# A nanobody against an ASCH domain protein from Nesterenkonia

The surface this nanobody covers on its target, an ASCH domain-containing protein from Nesterenkonia, is made largely of loops, with helices and a little strand around them. It combines a small hydrophobic patch near the N-terminus with many acidic and polar side chains and an occasional arginine. All the complexes described here are computed models, and the binding outcomes are predictions drawn from them, not measurements.

The target sequence is: MSDEIDSLPPLILGDAELQDQLVAAVLSGAKTATSSLHRSYVADDQPLPQPGRQRLLARDGSVAGVVEITDVQIMPISEITDEIAHAEGEGFVDVAAWRRAHEQFWGQVGESAGGSLPEDELIVVERLRLLPPAQTA

The starting nanobody is: EVQLQASGGGLVQAGGSLRLSCAASRSNIRDYLSGWYRQAPGKQRELVASIGPSGLTLYPDSVKGRFAISRDNAENTVYLQMNSLKPEDTAVYYCNTITRRGREFWGQGTQVTVSS

Here is the predicted structure of the unmutated complex.
Amino acid sequence: MSDEIDSLPPLILGDAELQDQLVAAVLSGAKTATSSLHRSYVADDQPLPQPGRQRLLARDGSVAGVVEITDVQIMPISEITDEIAHAEGEGFVDVAAWRRAHEQFWGQVGESAGGSLPEDELIVVERLRLLPPAQTA
Amino acid sequence: EVQLQASGGGLVQAGGSLRLSCAASRSNIRDYLSGWYRQAPGKQRELVASIGPSGLTLYPDSVKGRFAISRDNAENTVYLQMNSLKPEDTAVYYCNTITRRGREFWGQGTQVTVSS
């Protein structure tokens, strides 16, 4: 591993045991999209994500791999598609499953009040892929 | 915006101990991933300890069993206890914290010098 990797912005997916699952899904190629609340970037005074390389962190802070963010879209939750739900790599069969899981997670971690979100709630959808080891070394 | 102040470095004989402190201000870091890194001249920066929100810790083999990271949430401070120090532990040590959204904050370095 080089200091170039340690200089990349970190990418953290999920929380606790979910983070282990999501990291594994990225490493296997099953997860090619991730979704977050736009309001959470505003609340944390953080810039929106941009395309580029990021170091994917395991729960213990180790680097599990290097990911390229290839696209960033902002859309209302009502516009999330089955294709995005599948790309999350968690086995969601459709948007309804995606929505139940995400609304539960965002409530659990305090990013929302819990329960259903309004139909115009803005979602940040990032497209991503694992870079091969030669590009990560 | 998190601000980090690292301290506790110094000169110590091989086999000795030091305790580094990383005090955070402007935000609580109890829910963030915190770590200690070191960099010797001409070498790559490397992680030497991390601690997550749940208290889960990680150490590379080079320091495992000799270094211990801890967090005091009341003091908003992360510590690195370094025991059985070796000359190869000589480096500038930096602390960092990473928010849930992946934003990184770094402290200034503190020099640790281990003499034989």

Numbering is sequential along each chain and follows no antibody scheme. At the start, the binder's CDR3 reaches from the target's Pro10 and Ile12 to its Ser40, Gln46 and Glu111, while CDR2 and Leu33 of CDR1 lie against the target loop running from Asp60 to Ser62. Each trial makes one edit to the incumbent, the best design so far, and is compared with it.

## CDR3 along the target's loops

The first trial is G102L, and the predicted effect is negative. The binder's Gly102, in CDR3, only grazes the target's Pro10. With leucine there, the complex has no reliable modelled arrangement, so there are no new contacts to read. A branched hydrocarbon side chain may simply be too bulky for the space, and glycine stays.

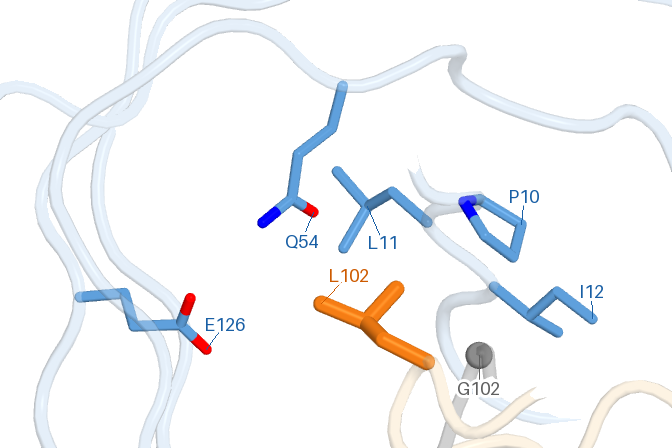
G102L near the target's Pro10, Leu11 and Ile12, with the old side chain in gray, the new one in orange and target residues in blue. The close-ups each come from a single predicted structure, whose polar contacts are dashed; the text follows the consensus of the predictions, so the two can differ.

With R103K, one position along, predicted affinity is essentially unchanged. The binder's Arg103 lies against the target's Gln46 and donates a hydrogen bond to the backbone of Asp45. Lysine keeps the Gln46 contact but loses the hydrogen bond, which suggests that a long, positively charged side chain matters more than that particular bond. The incumbent keeps its arginine.

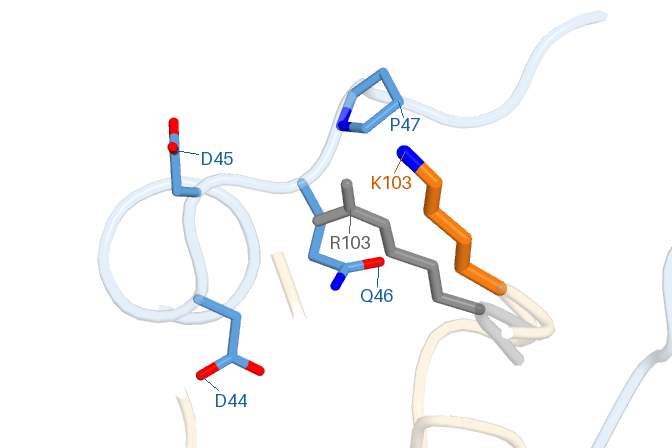
R103K beside the target's Asp44, Asp45 and Gln46.

The I98H variant is predicted to bind more weakly. Ile98, near the start of CDR3, rests on the target's Pro10 and Ile12, one hydrocarbon surface against another. The histidine variant cannot be placed with confidence. Its flat, polar ring is probably a poor partner for this greasy patch, and isoleucine remains.

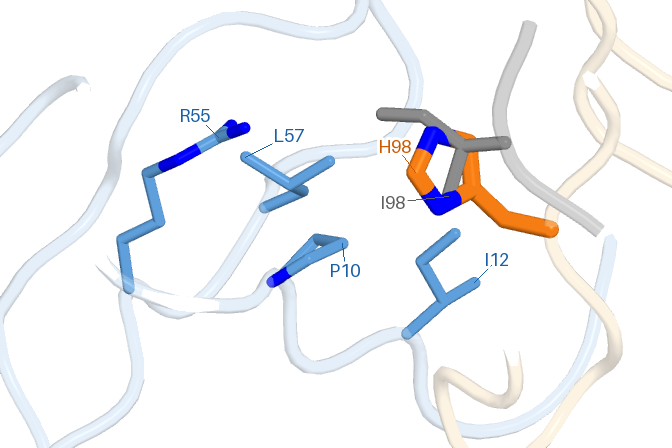
I98H with the target's Pro10, Ile12, Arg55 and Leu57.

## CDR2 on the Asp60 loop

Predicted affinity falls with L58I. The binder's Leu58 sits against the target's Asp60 and Ser62, whereas the isoleucine variant has no dependable binding geometry. The two side chains are isomers, so shape is the likely explanation: isoleucine branches right beside the backbone and may meet the loop awkwardly. The edit is dropped.

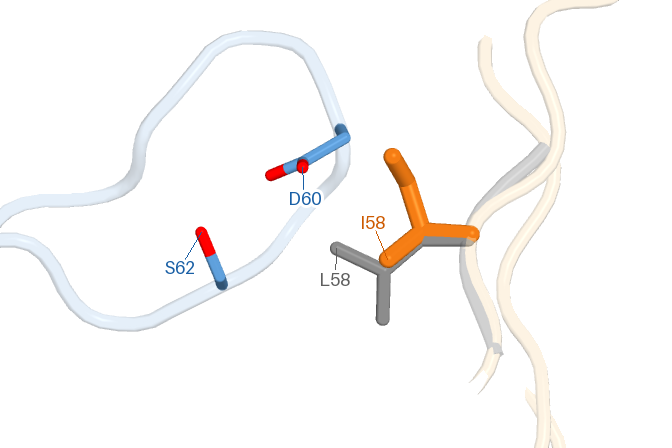
L58I, laid onto the earlier design's pose, near the target's Asp60 and Ser62.

## The flanks of CDR3

For R100W, the predicted effect is negative. The binder's Arg100 leans on the target's Val109, with the acidic Glu111 close by in sequence. Tryptophan could in principle cover a valine, but the variant's position on the target is uncertain. Trading a flexible cation for a rigid, neutral ring system plausibly costs both fit and charge complementarity, and arginine is retained.

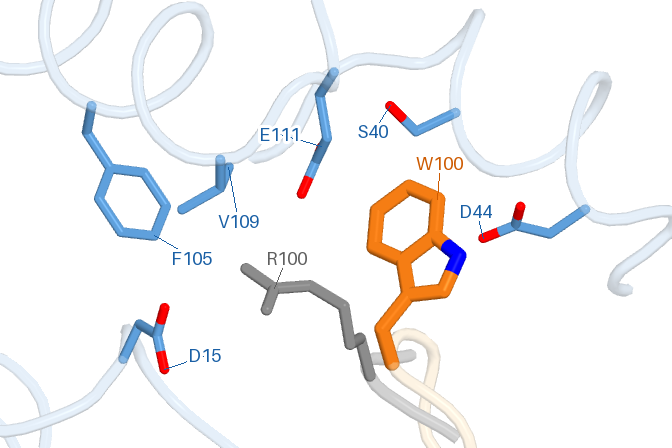
R100W, laid onto the earlier design's pose, among the target's Asp15, Phe105, Val109 and Glu111.

E104L is predicted to bind worse. The binder's Glu104 both lies against the target's Pro10 and forms a salt bridge with its Arg55. Leucine might provide the nonpolar contact, but it cannot pair with the arginine, and no trustworthy complex emerges.

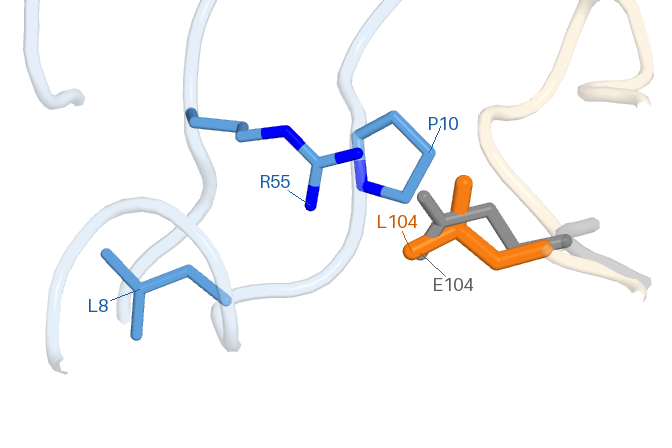
E104L, laid onto the earlier design's pose, with the target's Leu8, Pro10 and Arg55.

The next trial, E104P, also lowers predicted affinity. Proline removes the carboxylate that meets the target's Arg55 and restricts the CDR3 backbone as well. The binding mode is again unresolved, so these possible costs cannot be separated.

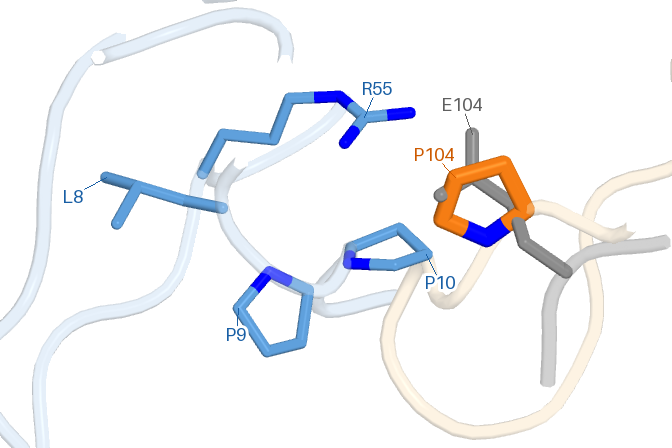
E104P, laid onto the earlier design's pose, with the target's Pro9, Pro10 and Arg55.

With E104Y, the design is predicted to bind more weakly. Tyrosine offers a ring and a hydroxyl to the target's Pro10 and Arg55, yet this variant too lacks a well-defined placement. These quite different replacements all give up the negative charge, so the simplest inference is that the salt bridge matters. The starting design remains the incumbent.

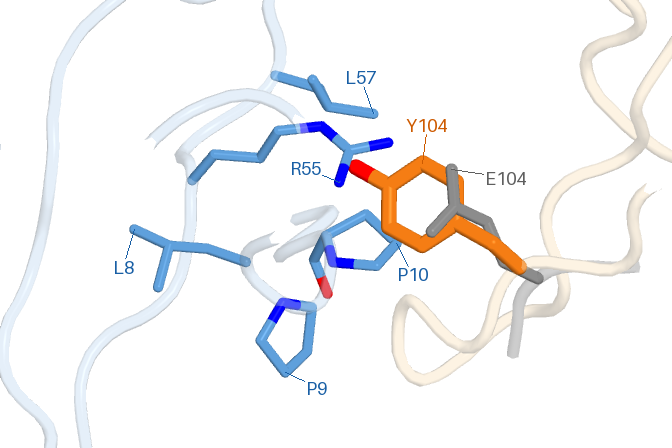
E104Y, laid onto the earlier design's pose, near the target's Pro10, Arg55 and Leu57.

## CDR2 facing Arg59

S54E has a large positive predicted effect. Ser54, in CDR2, makes no persistent contact with the target. The longer glutamate reaches the target's Ala16 and forms a salt bridge with Arg59, so its length and charge both seem useful. In CDR3, Arg101 also gains a hydrogen bond to the backbone of the target's Ser40, and another from its own backbone to Gln46, so some of the benefit may come from the whole interface settling. This design becomes the incumbent.

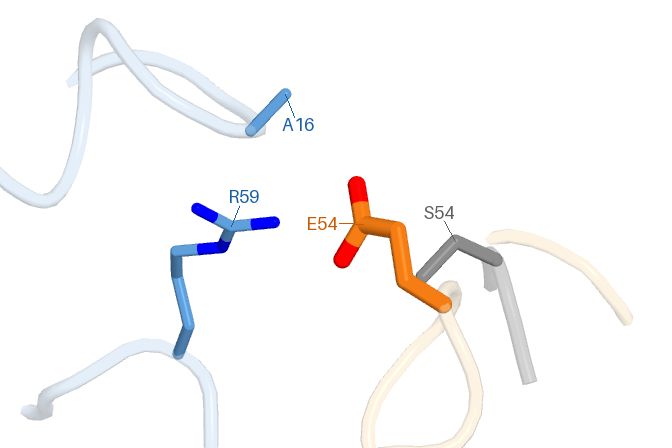
S54E with the target's Ala16 and Arg59.

## The middle of CDR3

Predicted affinity rises sharply with G102S. In the incumbent, the binder's Gly102 just brushes the target's Pro10 and Gln46. Serine nestles against Leu11 and hydrogen-bonds to the backbone of Ile12. Taken with the leucine result, this suggests a tight site that rewards a small polar group.

The gain comes even though the binder's Arg101 loses its hydrogen bond to the target's Ser40, and its Glu54 now sits near the like charge of the target's Glu17. The new incumbent carries both S54E and G102S.

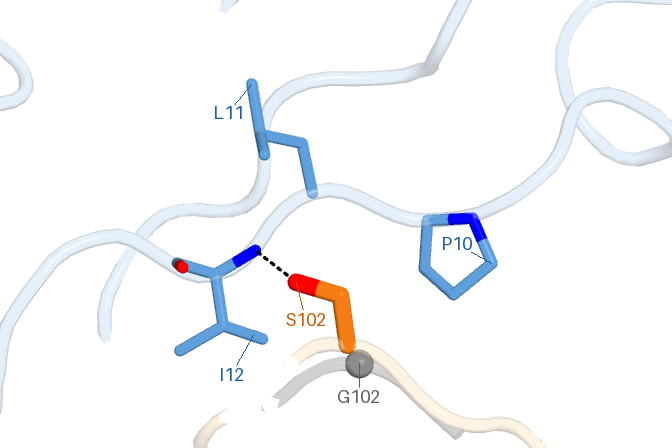
G102S against the target's Pro10, Leu11 and Ile12.

The R101S variant is predicted to bind far worse. The binder's Arg101 lies on the target's Ser40, forms salt bridges with Asp44 and Glu111, and hydrogen-bonds to Gln46 through both side chain and backbone. Serine, short and neutral, keeps no lasting contact.

The neighbours change too. The binder's Arg100 picks up a contact with the target's Asp15 but loses its salt bridge to Glu111, and Arg103 loses a hydrogen bond to the backbone of Asp44. Arg101 therefore appears to anchor this whole stretch of CDR3 on the acidic surface, and it stays.

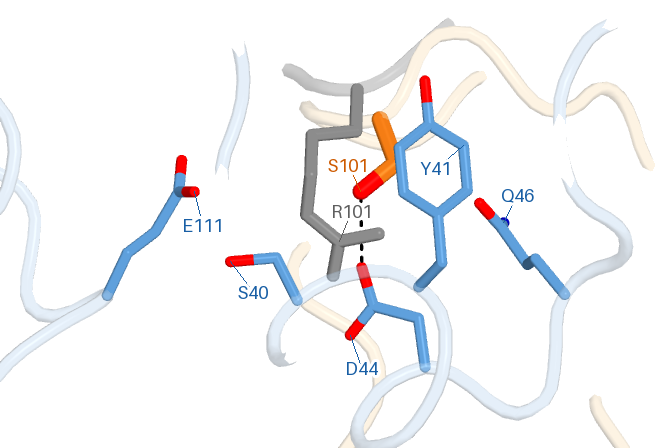
R101S with the target's Ser40, Asp44, Gln46 and Glu111.

## CDR2 and CDR3 at the target's loops

The predicted effect of G52D is negative. The binder's Gly52, in CDR2, makes only glancing contact with the target's Arg59, and aspartate does no more, forming no salt bridge despite its charge. Meanwhile the binder's Glu54 loses its contact with the target's Ala16, and Leu56 comes away from Arg59. The added side chain may shift CDR2 out of a shape that glycine allows, and the edit is not kept.

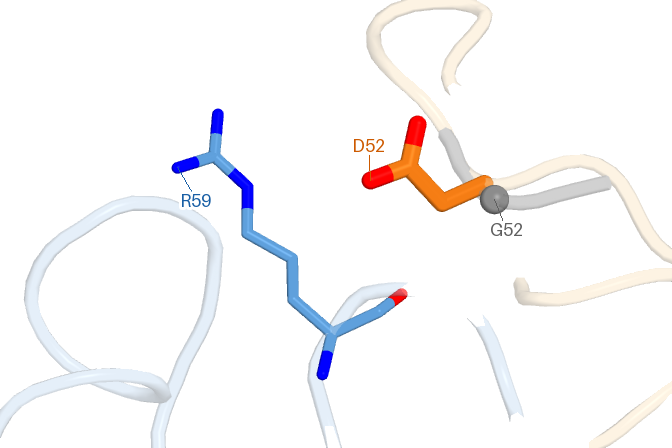
G52D next to the target's Arg59.

With S102W, predicted affinity falls steeply. Where the binder's Ser102 touches the target's Leu11 and bonds to the backbone of Ile12, tryptophan leaves the complex without a credible arrangement. This fits the idea of a cramped site with no room for a large ring, and serine stays.

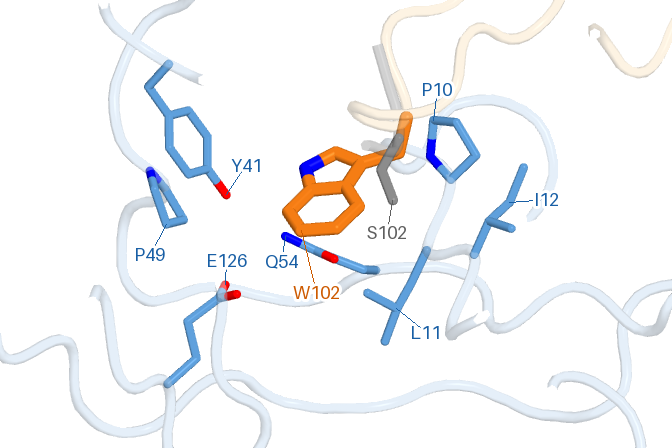
S102W among the target's Pro10, Leu11, Ile12 and Tyr41.

The L58Y design is predicted to bind more tightly. The binder's Tyr58 lies on the same target residues as leucine did, Asp60 and Ser62, so the list of partners alone does not explain the gain. A flat ring may cover the loop better, and like leucine, but unlike isoleucine, tyrosine does not branch next to the backbone.

Elsewhere, the binder's Leu33 now meets the target's Leu57, Ser50 meets Gly61, and Arg101 recovers its hydrogen bond to the backbone of Ser40. The binder's Glu54 is also no longer close to the target's Glu17. L58Y joins S54E and G102S in the incumbent.

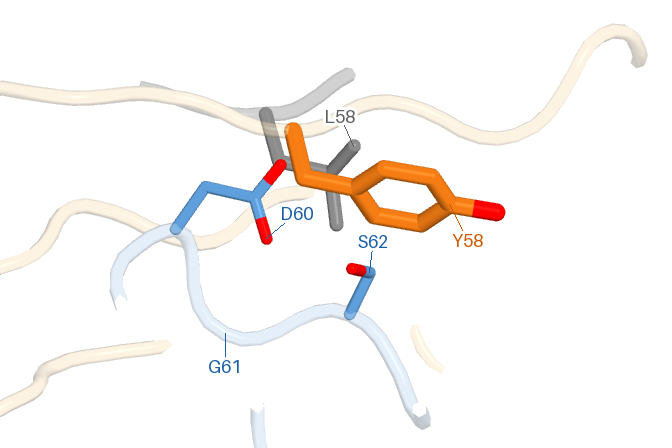
L58Y over the target's Asp60, Gly61 and Ser62.

For S102T, predicted affinity falls. In this incumbent, the binder's Ser102 is held by its hydrogen bond to the backbone of the target's Ile12. Threonine touches Leu11 but hydrogen-bonds to Gln46 instead, and the binder's Leu33 loses contact with the target's Leu57. The extra methyl group probably redirects the hydroxyl, suggesting that serine's advantage depends on exactly where it bonds. The incumbent is unchanged.

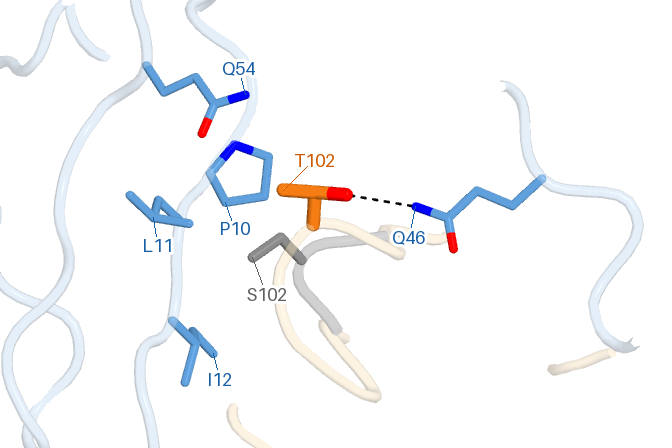
S102T with the target's Leu11, Ile12 and Gln46.

## The whole interface

The best design overall carries S54E, L58Y and G102S. It is predicted to bind far better than the starting nanobody, and its interface is modelled with confidence.

Its sequence is: EVQLQASGGGLVQAGGSLRLSCAASRSNIRDYLSGWYRQAPGKQRELVASIGPEGLTYYPDSVKGRFAISRDNAENTVYLQMNSLKPEDTAVYYCNTITRRSREFWGQGTQVTVSS

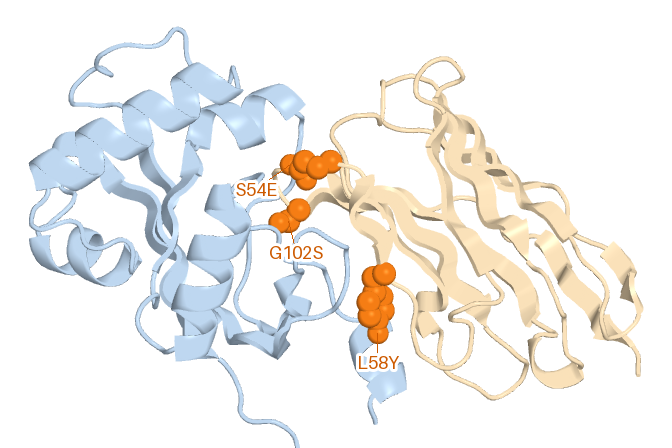
The whole final complex, with the target in pale blue, the binder in pale orange and the side chains that differ from the start as orange spheres.

The predictions favor a binder that matches this target's charges patch by patch. In CDR3, that means arginine at 101 for the target's Asp44 and Gln46, arginine at 100 by Val109 and Glu111, and either arginine or lysine at 103. The target's own arginines call for glutamates, at binder position 104 for Arg55 and at 54 for Arg59.

Between these charges, the predictions favor close fit: isoleucine at 98 on the target's Pro10 and Ile12, serine at 102 to reach the Ile12 backbone, and tyrosine at 58 over Asp60 and Ser62. The binder's Leu33, Ser50 and Leu56 add contacts, as do its framework residues Tyr37, Gln44 and Leu47 near the target's N-terminus, though no trial tests them.

The models argue against anything larger than serine at 102, a neutral residue at 104, a short one at 101, tryptophan at 100, histidine at 98 and isoleucine at 58. They also favor keeping glycine at 52, where an acid sits near the target's Arg59 without pairing with it.